Q: The target is phosphoribosylaminoimidazole synthetase from Bacillus, possibly just one domain: MKVKCITNLGDTFSEGLLKQGYNRDSIINLEIYKEYVVYGISSLDGELDYLILGESEKLPSWYPAELFEVSNPLQPLEWYFADHEQSKATTIEYIWGYKELALNDRHALGLMERVNKDIEIFLKRKAEIDEFEE

The starting binder is a nanobody: EVQLVESGGGLVQPGGSLTLSCAASGFPFSYFIMAWYRQAPGKKRELVAGVTGRGKAIYMDSVKGRFTISRDNAKNSVYLQMNSLRAEDTAVYYCAAIPRSTKFGTYWGQGTLVTVSS

The predicted pose of the binder on its target:
Amino acid sequence: MKVKCITNLGDTFSEGLLKQGYNRDSIINLEIYKEYVVYGISSLDGELDYLILGESEKLPSWYPAELFEVSNPLQPLEWYFADHEQSKATTIEYIWGYKELALNDRHALGLMERVNKDIEIFLKRKAEIDEFEE
Amino acid sequence: EVQLVESGGGLVQPGGSLTLSCAASGFPFSYFIMAWYRQAPGKKRELVAGVTGRGKAIYMDSVKGRFTISRDNAKNSVYLQMNSLRAEDTAVYYCAAIPRSTKFGTYWGQGTLVTVSS
């Protein structure tokens, strides 16, 4: 799945992003009109985020889905879905992605905290997903 | 102006209980993830517990079953009930207001010291 950045400027942010602490002067590490590979999708408090490698980043972050339009809607064949509403290990409600991202409710947080084990898992799955998106 | 005012820290014996409170103002409280972090001397700051705007709570493994996070969106307040306290729980505890996106900065309180000692 690929998405195209349609804004990185605060003057186009929705009221929801502004309330989440983005402002009209925020700088996001994305290039407008550039395509990005999506490594996962999450829902938290009813809002979607994409797991994306931003500009000059070696490791991914969650970005609000409203910053993008979908340019290639085909997701990798071996993606899983998980409902984590009852999990005590993650704030994420629903998640789609590679096996460990979806099914291990501690992996996403470990990846954001840059835990070595979770980085290794991501880099392996990134290589597989990047080959799929060629 | 964003304010996070922590209270309830202090000295407590092992096995005791303590309630931390954080009063928040200056931001749309119900849209933020509220959390407690702690930092022991010589260690990195670590997430203890968090609660989403919809009330979903998470905990680090070492505090599960002993600590309970809660929030009151009408009072713009977040609480940490700490039971069965241990010496390893000794730390400065920080209230945090976390934007939904991990790319935006977290707002921090000044911290409150919890000491677990006999």

Where do they meet?

A: With each chain numbered sequentially, the binder's CDR1 loop rests on target K19 and Q20. CDR2 meets target D45 and the stretch from H84 to E93, while CDR3 reaches target Y22, D49 and S61 to P64. All structures and binding outcomes here come from computation, not measurement.

Q: With that as the baseline, what about K to R at position 56 and T to S at position 102?

A: The variant underperforms in silico and is dropped. Binder K56 hydrogen-bonds to the target backbone at H84, T90 and I92, and binder T102 touches target M112. The variant cannot be placed reliably, so contacts cannot explain the loss.

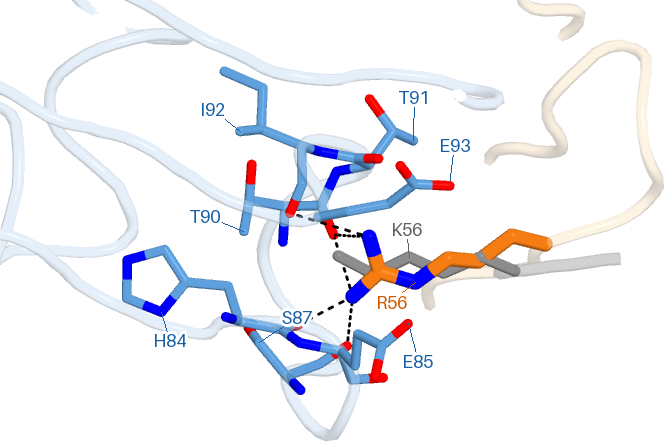
K to R at position 56 near target H84, T90 and I92, with the old side chain gray, the new one orange and target residues blue. Dashes in these pictures mark polar contacts in a single prediction; the discussion ignores those that don't recur across predictions.

Q: And K to D at position 103 with F to L at position 104?

A: Predicted binding is greatly improved, making this the baseline. In CDR3, D103 gives up lysine's salt bridge to target E57 but hydrogen-bonds to target Y22, and L104 covers target G21 as well as Y22. New hydrogen bonds join binder Y37, S101 and T102 to target E113, D49 and W62, respectively. The loop may sit better, though neither mutation can yet take the credit.

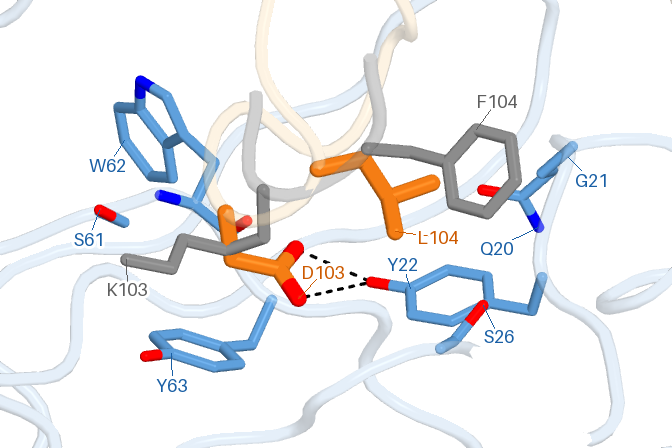
K to D at position 103 and F to L at position 104, beside target G21, Y22 and Y63.

Q: What does G to K at position 53 do?

A: Predicted binding is unchanged, and glycine stays. Either CDR2 residue bonds to target D45 through its backbone, and the lysine side chain adds no contact.

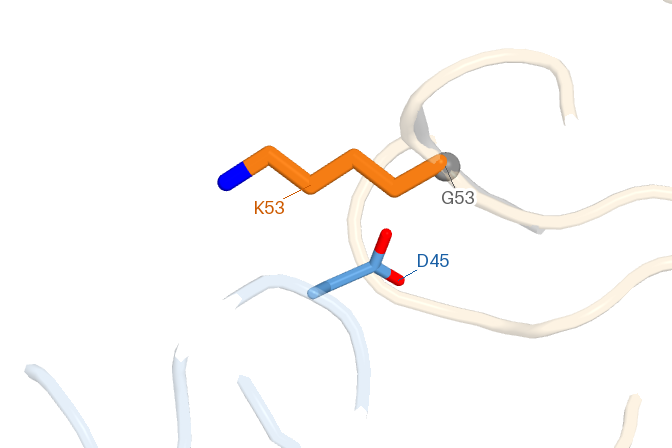
G to K at position 53, beside target D45.

Q: How about F to Y at position 32?

A: The predicted effect is neutral, so the baseline stands. In CDR1, F32 touches target Q20 and G21. Tyrosine keeps only the latter contact, and its hydroxyl finds no target partner.

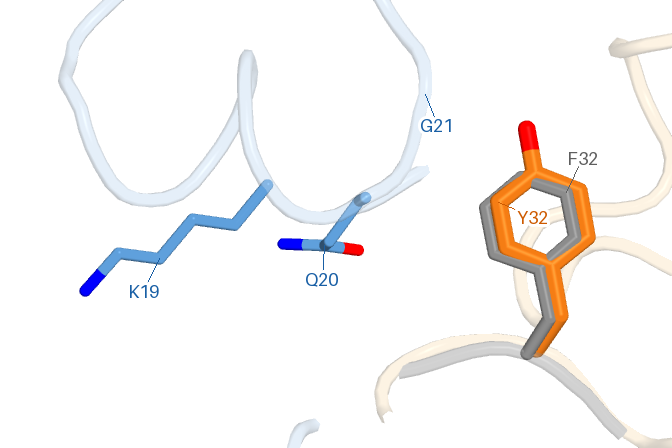
F to Y at position 32, near target Q20 and G21.

Q: T to P at position 52, with I to L at position 58?

A: This pair is expected to reduce affinity sharply and is discarded. Binder P52 still touches target T91, but the pose shifts, and binder L58 meets target L109 instead of isoleucine's patch, K88 to T91. Proline's rigidity or leucine's different branching could be responsible.

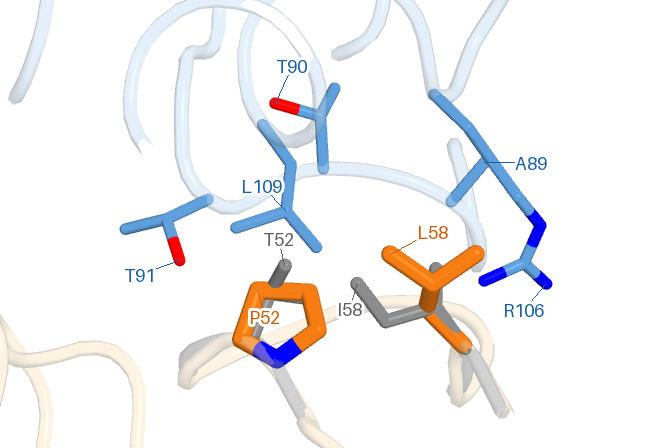
T to P at position 52 and I to L at position 58 near target T91 and L109, with the old binder overlaid on the new pose.

Q: What about F to L at position 32 and K to Y at position 56?

A: The variant underperforms badly in silico and is set aside. Binder L32 has no lasting hold on the target. Binder Y56 lies against target K88, A89, R106 and L109 in a shifted pose, without lysine's hydrogen bonds. An ammonium group suits backbone carbonyls, so its loss plausibly matters, though the mutations are not separated.

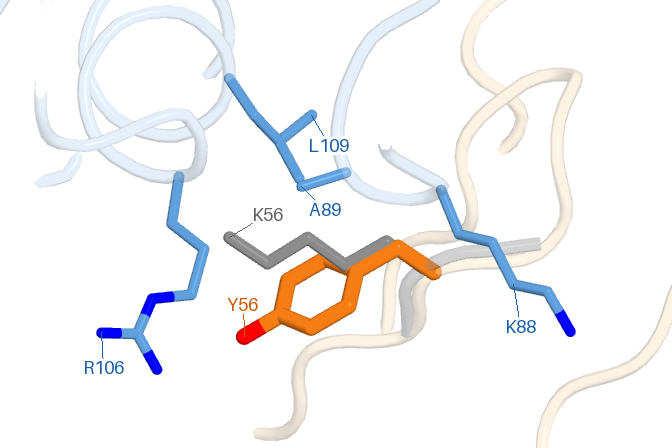
K to Y at position 56 near target K88, A89, R106 and L109, with the old binder overlaid on the new pose.

Q: And S to L at position 101 with L to A at position 104?

A: The predicted effect is strongly negative, so neither is kept. Binder L101 touches target Y22 and Y63 but cannot make serine's hydrogen bonds to target Q20 and D49. Binder A104 seems too short to reach target G21 and Y22. Binder T102 also loses its bonding to target W62.

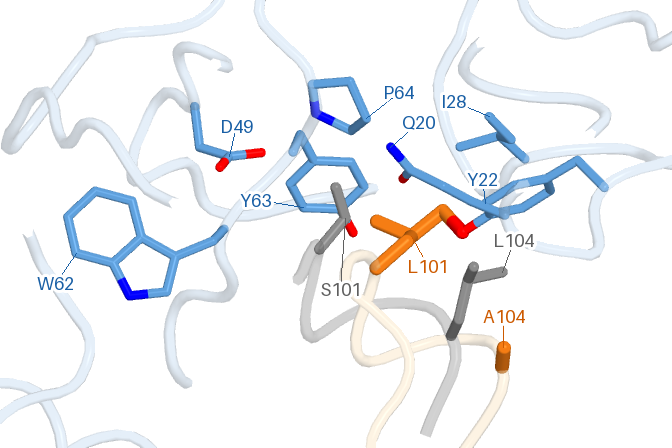
S to L at position 101 and L to A at position 104, near target Y22, D49 and Y63.

Q: What does T to S at position 102 do alone?

A: It leaves predicted binding unchanged, and threonine remains. Serine preserves the bonding to target W62's backbone and the contact with target M112, so the methyl group looks dispensable. That points to arginine at binder position 56 as the likelier problem in the first variant.

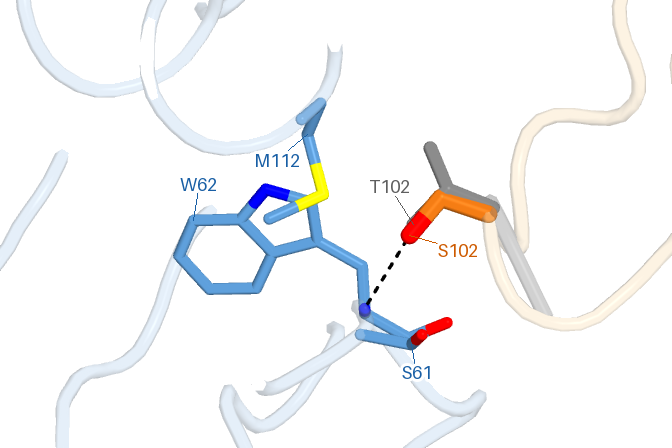
T to S at position 102, beside target W62 and M112.

Q: And T to S at position 102 with D to K at position 103?

A: Predicted binding is reduced, and the baseline holds. Binder K103 regains the salt bridge to target E57 but loses aspartate's hydrogen bond to target Y22, while the backbone pairing of binder position 102 with target W62 disappears. Since serine alone is neutral, lysine probably carries the cost despite its favorable charge.

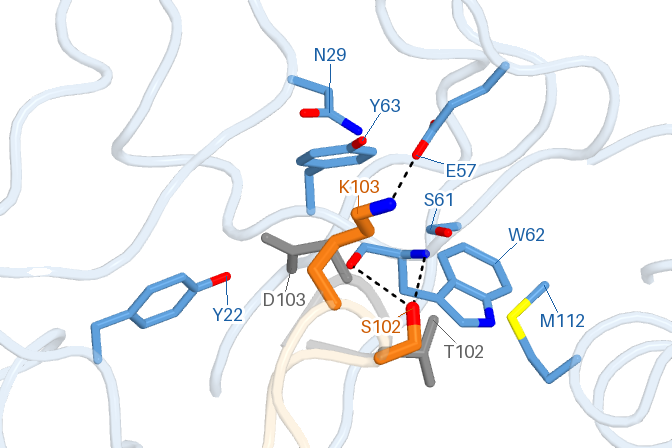
T to S at position 102 and D to K at position 103, near target Y22, E57 and W62.

Q: How does G to L at position 53 fare?

A: It underperforms in silico and is dropped. Leucine only grazes target L44 and D45, and glycine's backbone hydrogen bond to the latter is lost. Lysine is tolerated here, so size alone is an unlikely cause.

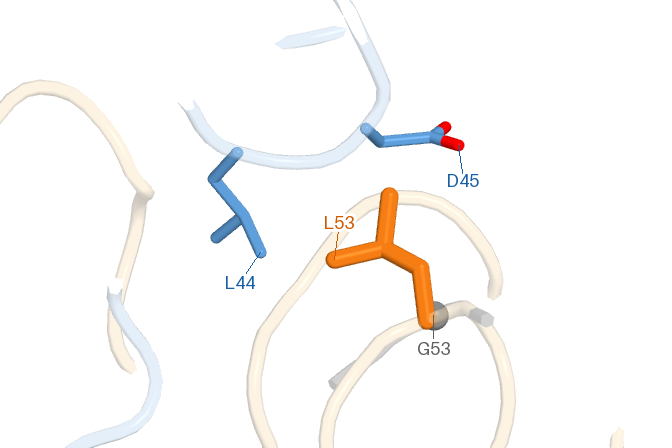
G to L at position 53, beside target L44 and D45.

Q: What about I to M at position 58?

A: This mutation is expected to enhance affinity and joins the baseline. Methionine keeps isoleucine's contacts with target A89, T90 and T91 but leaves K88. Binder I33 and L47 gain contacts with target L44 and L109, respectively, although some hydrogen bonding is lost elsewhere. The flexible, unbranched chain may let neighboring surfaces settle together.

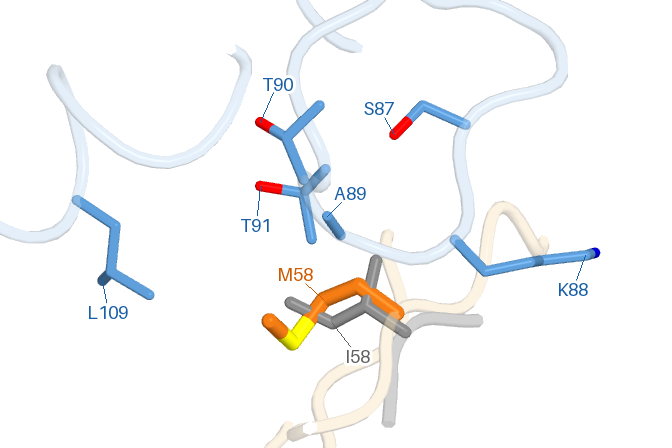
I to M at position 58, near target A89, T90 and T91.

Q: T to S at position 52, plus L to F at position 104?

A: The variant ties with the baseline in silico and is not adopted. Binder S52 retains the hydrogen bond to target D45 but loses touch with target L44. Binder F104 stays on target Y22, trading G21 for I28. Unless these effects cancel, binder D103 probably supplies most of the earlier large gain.

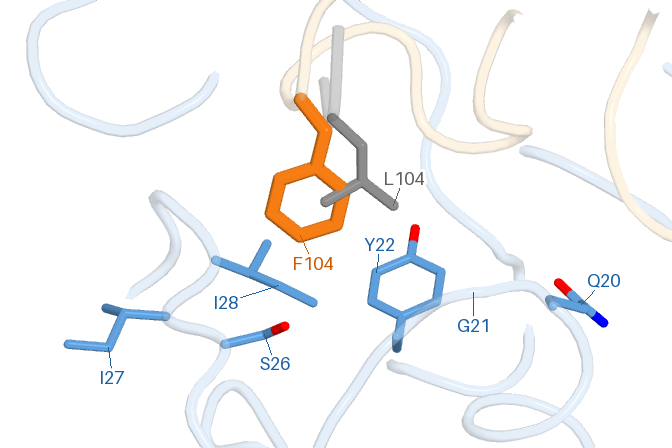
L to F at position 104, near target G21, Y22 and I28.

Q: What about T to S at position 102 on the present baseline?

A: Predicted binding is again unchanged, so threonine stays. This time serine merely brushes target S61 and W62, without threonine's hydrogen bonds or its contact with target M112. The contacts do not explain why this costs so little.

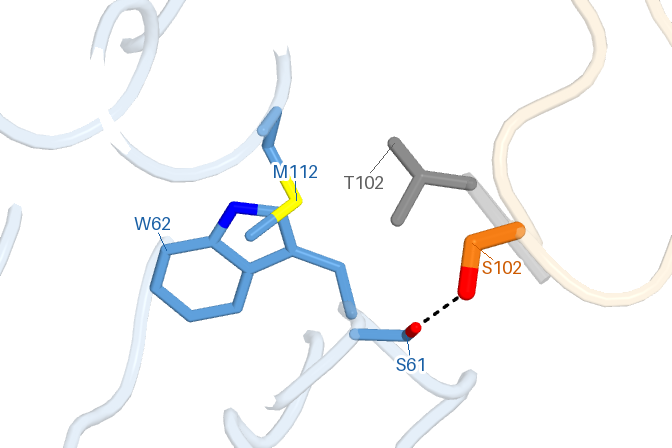
T to S at position 102, near target S61, W62 and M112.

Q: And P to A at position 28?

A: The variant outperforms the baseline in silico and replaces it. Both CDR1 residues rest against target K19, but binder Y31 now also reaches target Q20. Removing proline's ring may give the loop room to adjust.

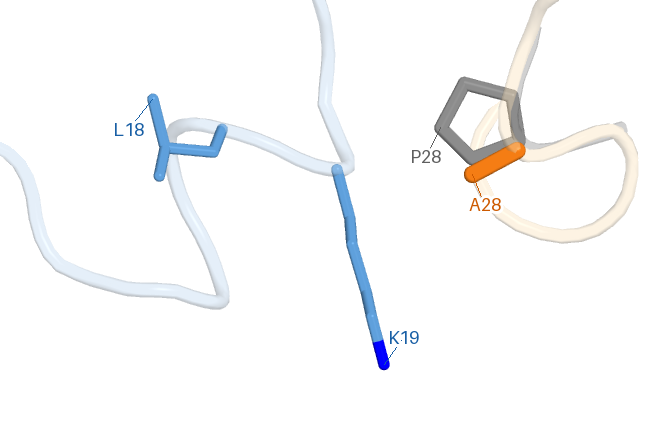
P to A at position 28, beside target L18 and K19.

Q: How about Y to E at position 31 with G to Y at position 53?

A: The predicted effect is negative, and neither is carried forward. Binder E31 still touches target K19 and Q20, and binder Y53 keeps the backbone bond to target D45, while CDR3's hydrogen bonds rearrange. These contacts do not single out a cause.

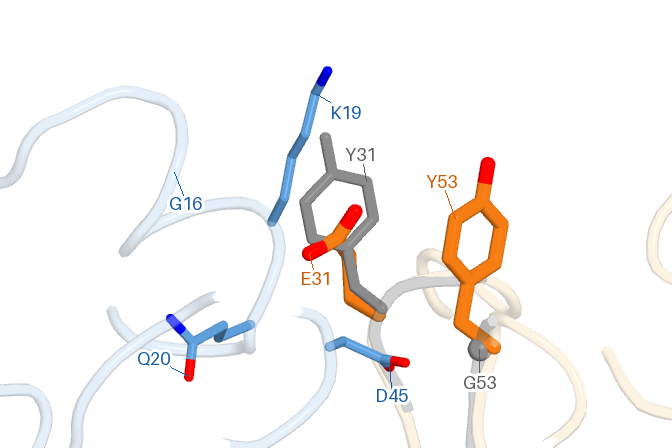
Y to E at position 31 and G to Y at position 53, near target K19, Q20 and D45.

Q: What does G to L at position 53 do on this baseline?

A: It is again expected to reduce affinity, so glycine remains. The backbone bond to target D45 survives this time, so its loss cannot be the general explanation. Perhaps a greasy side chain is poorly suited beside this acidic residue, whereas lysine is acceptable.

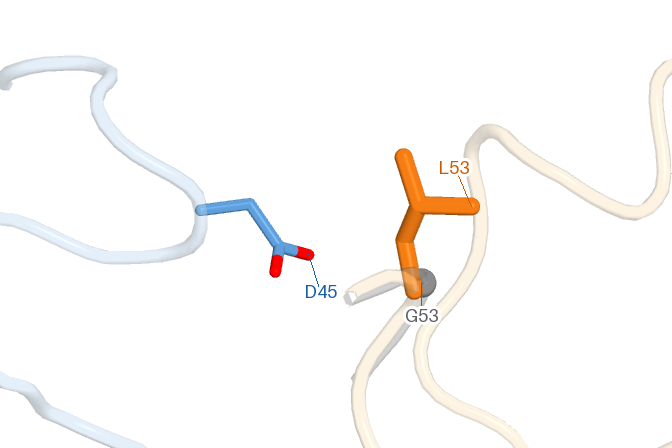
G to L at position 53, beside target D45.

Q: And S to R at position 101?

A: Predicted binding is reduced, and serine stays. Serine hydrogen-bonds to target Y22 and the W62 backbone, whereas arginine reaches toward target I28 and bonds to the I27 backbone. Binder R100 and L104 lose contact with target L44 and G21, respectively, suggesting that the bulk disturbs CDR3.

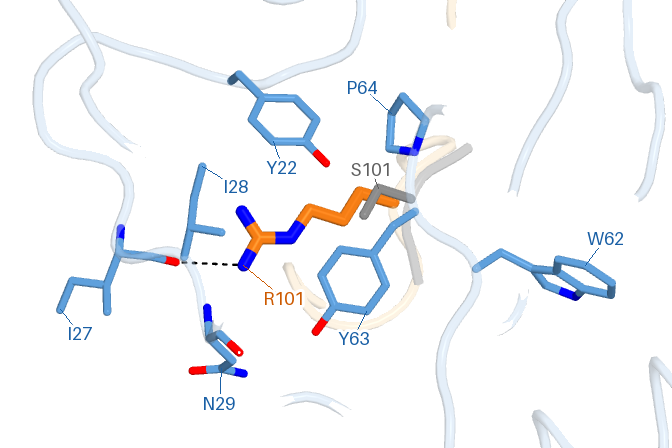
S to R at position 101, near target Y22, I27 and I28.

Q: What about Y to N at position 59 with S to T at position 101?

A: The pair underperforms in silico and is dropped. Binder N59 preserves the backbone pairing with target K88. Binder T101 still bonds to target Y22, but no longer to W62. Its extra methyl may crowd the site, though losing the tyrosine ring could also matter.

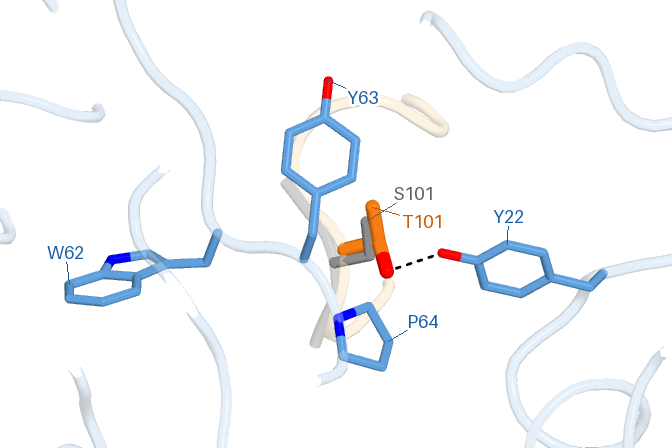
S to T at position 101, near target Y22, W62 and P64.

Q: Which design comes out best overall?

A: The one with P to A at position 28, I to M at position 58, K to D at position 103 and F to L at position 104. It far outperforms the start in silico, with a confidently modelled interface: EVQLVESGGGLVQPGGSLTLSCAASGFAFSYFIMAWYRQAPGKKRELVAGVTGRGKAMYMDSVKGRFTISRDNAKNSVYLQMNSLRAEDTAVYYCAAIPRSTDLGTYWGQGTLVTVSS

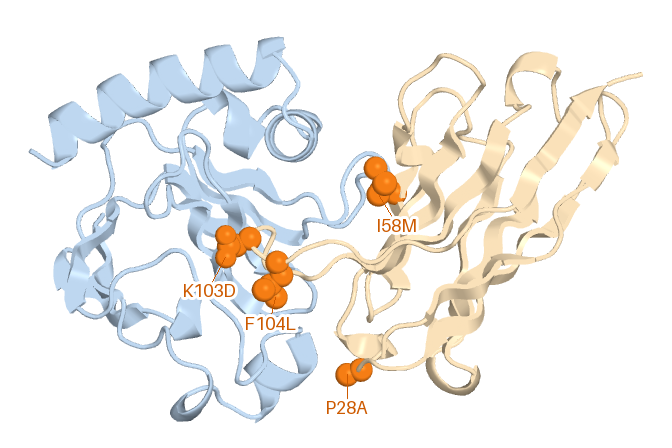
The final complex, with the target pale blue, the binder pale orange and the mutated side chains as orange spheres.

Q: So what does this target want from a binder?

A: In CDR3, the predictions favor R100 pairing with target D49, a small polar S101 against target Y22, and threonine or serine at 102 beside target W62. At binder position 103 they prefer aspartate to lysine, even though it ends up near target E57 while bonding to target Y63. Leucine or phenylalanine at 104 covers target Y22.

In CDR2, they favor a small hydroxyl side chain at 52 and glycine or lysine at 53 beside target D45, lysine at 56 for bonding to the target backbone, and methionine at 58 across target A89 to T91. In CDR1, they favor alanine at 28, with aromatic residues retained at 31 and 32 near target K19 and Q20.

They argue against leucine at binder position 53 and larger side chains at 101. Proline at 52, leucine at 32 or 58, alanine at 104 and replacements for K56 also look risky, though that evidence comes only from paired mutations.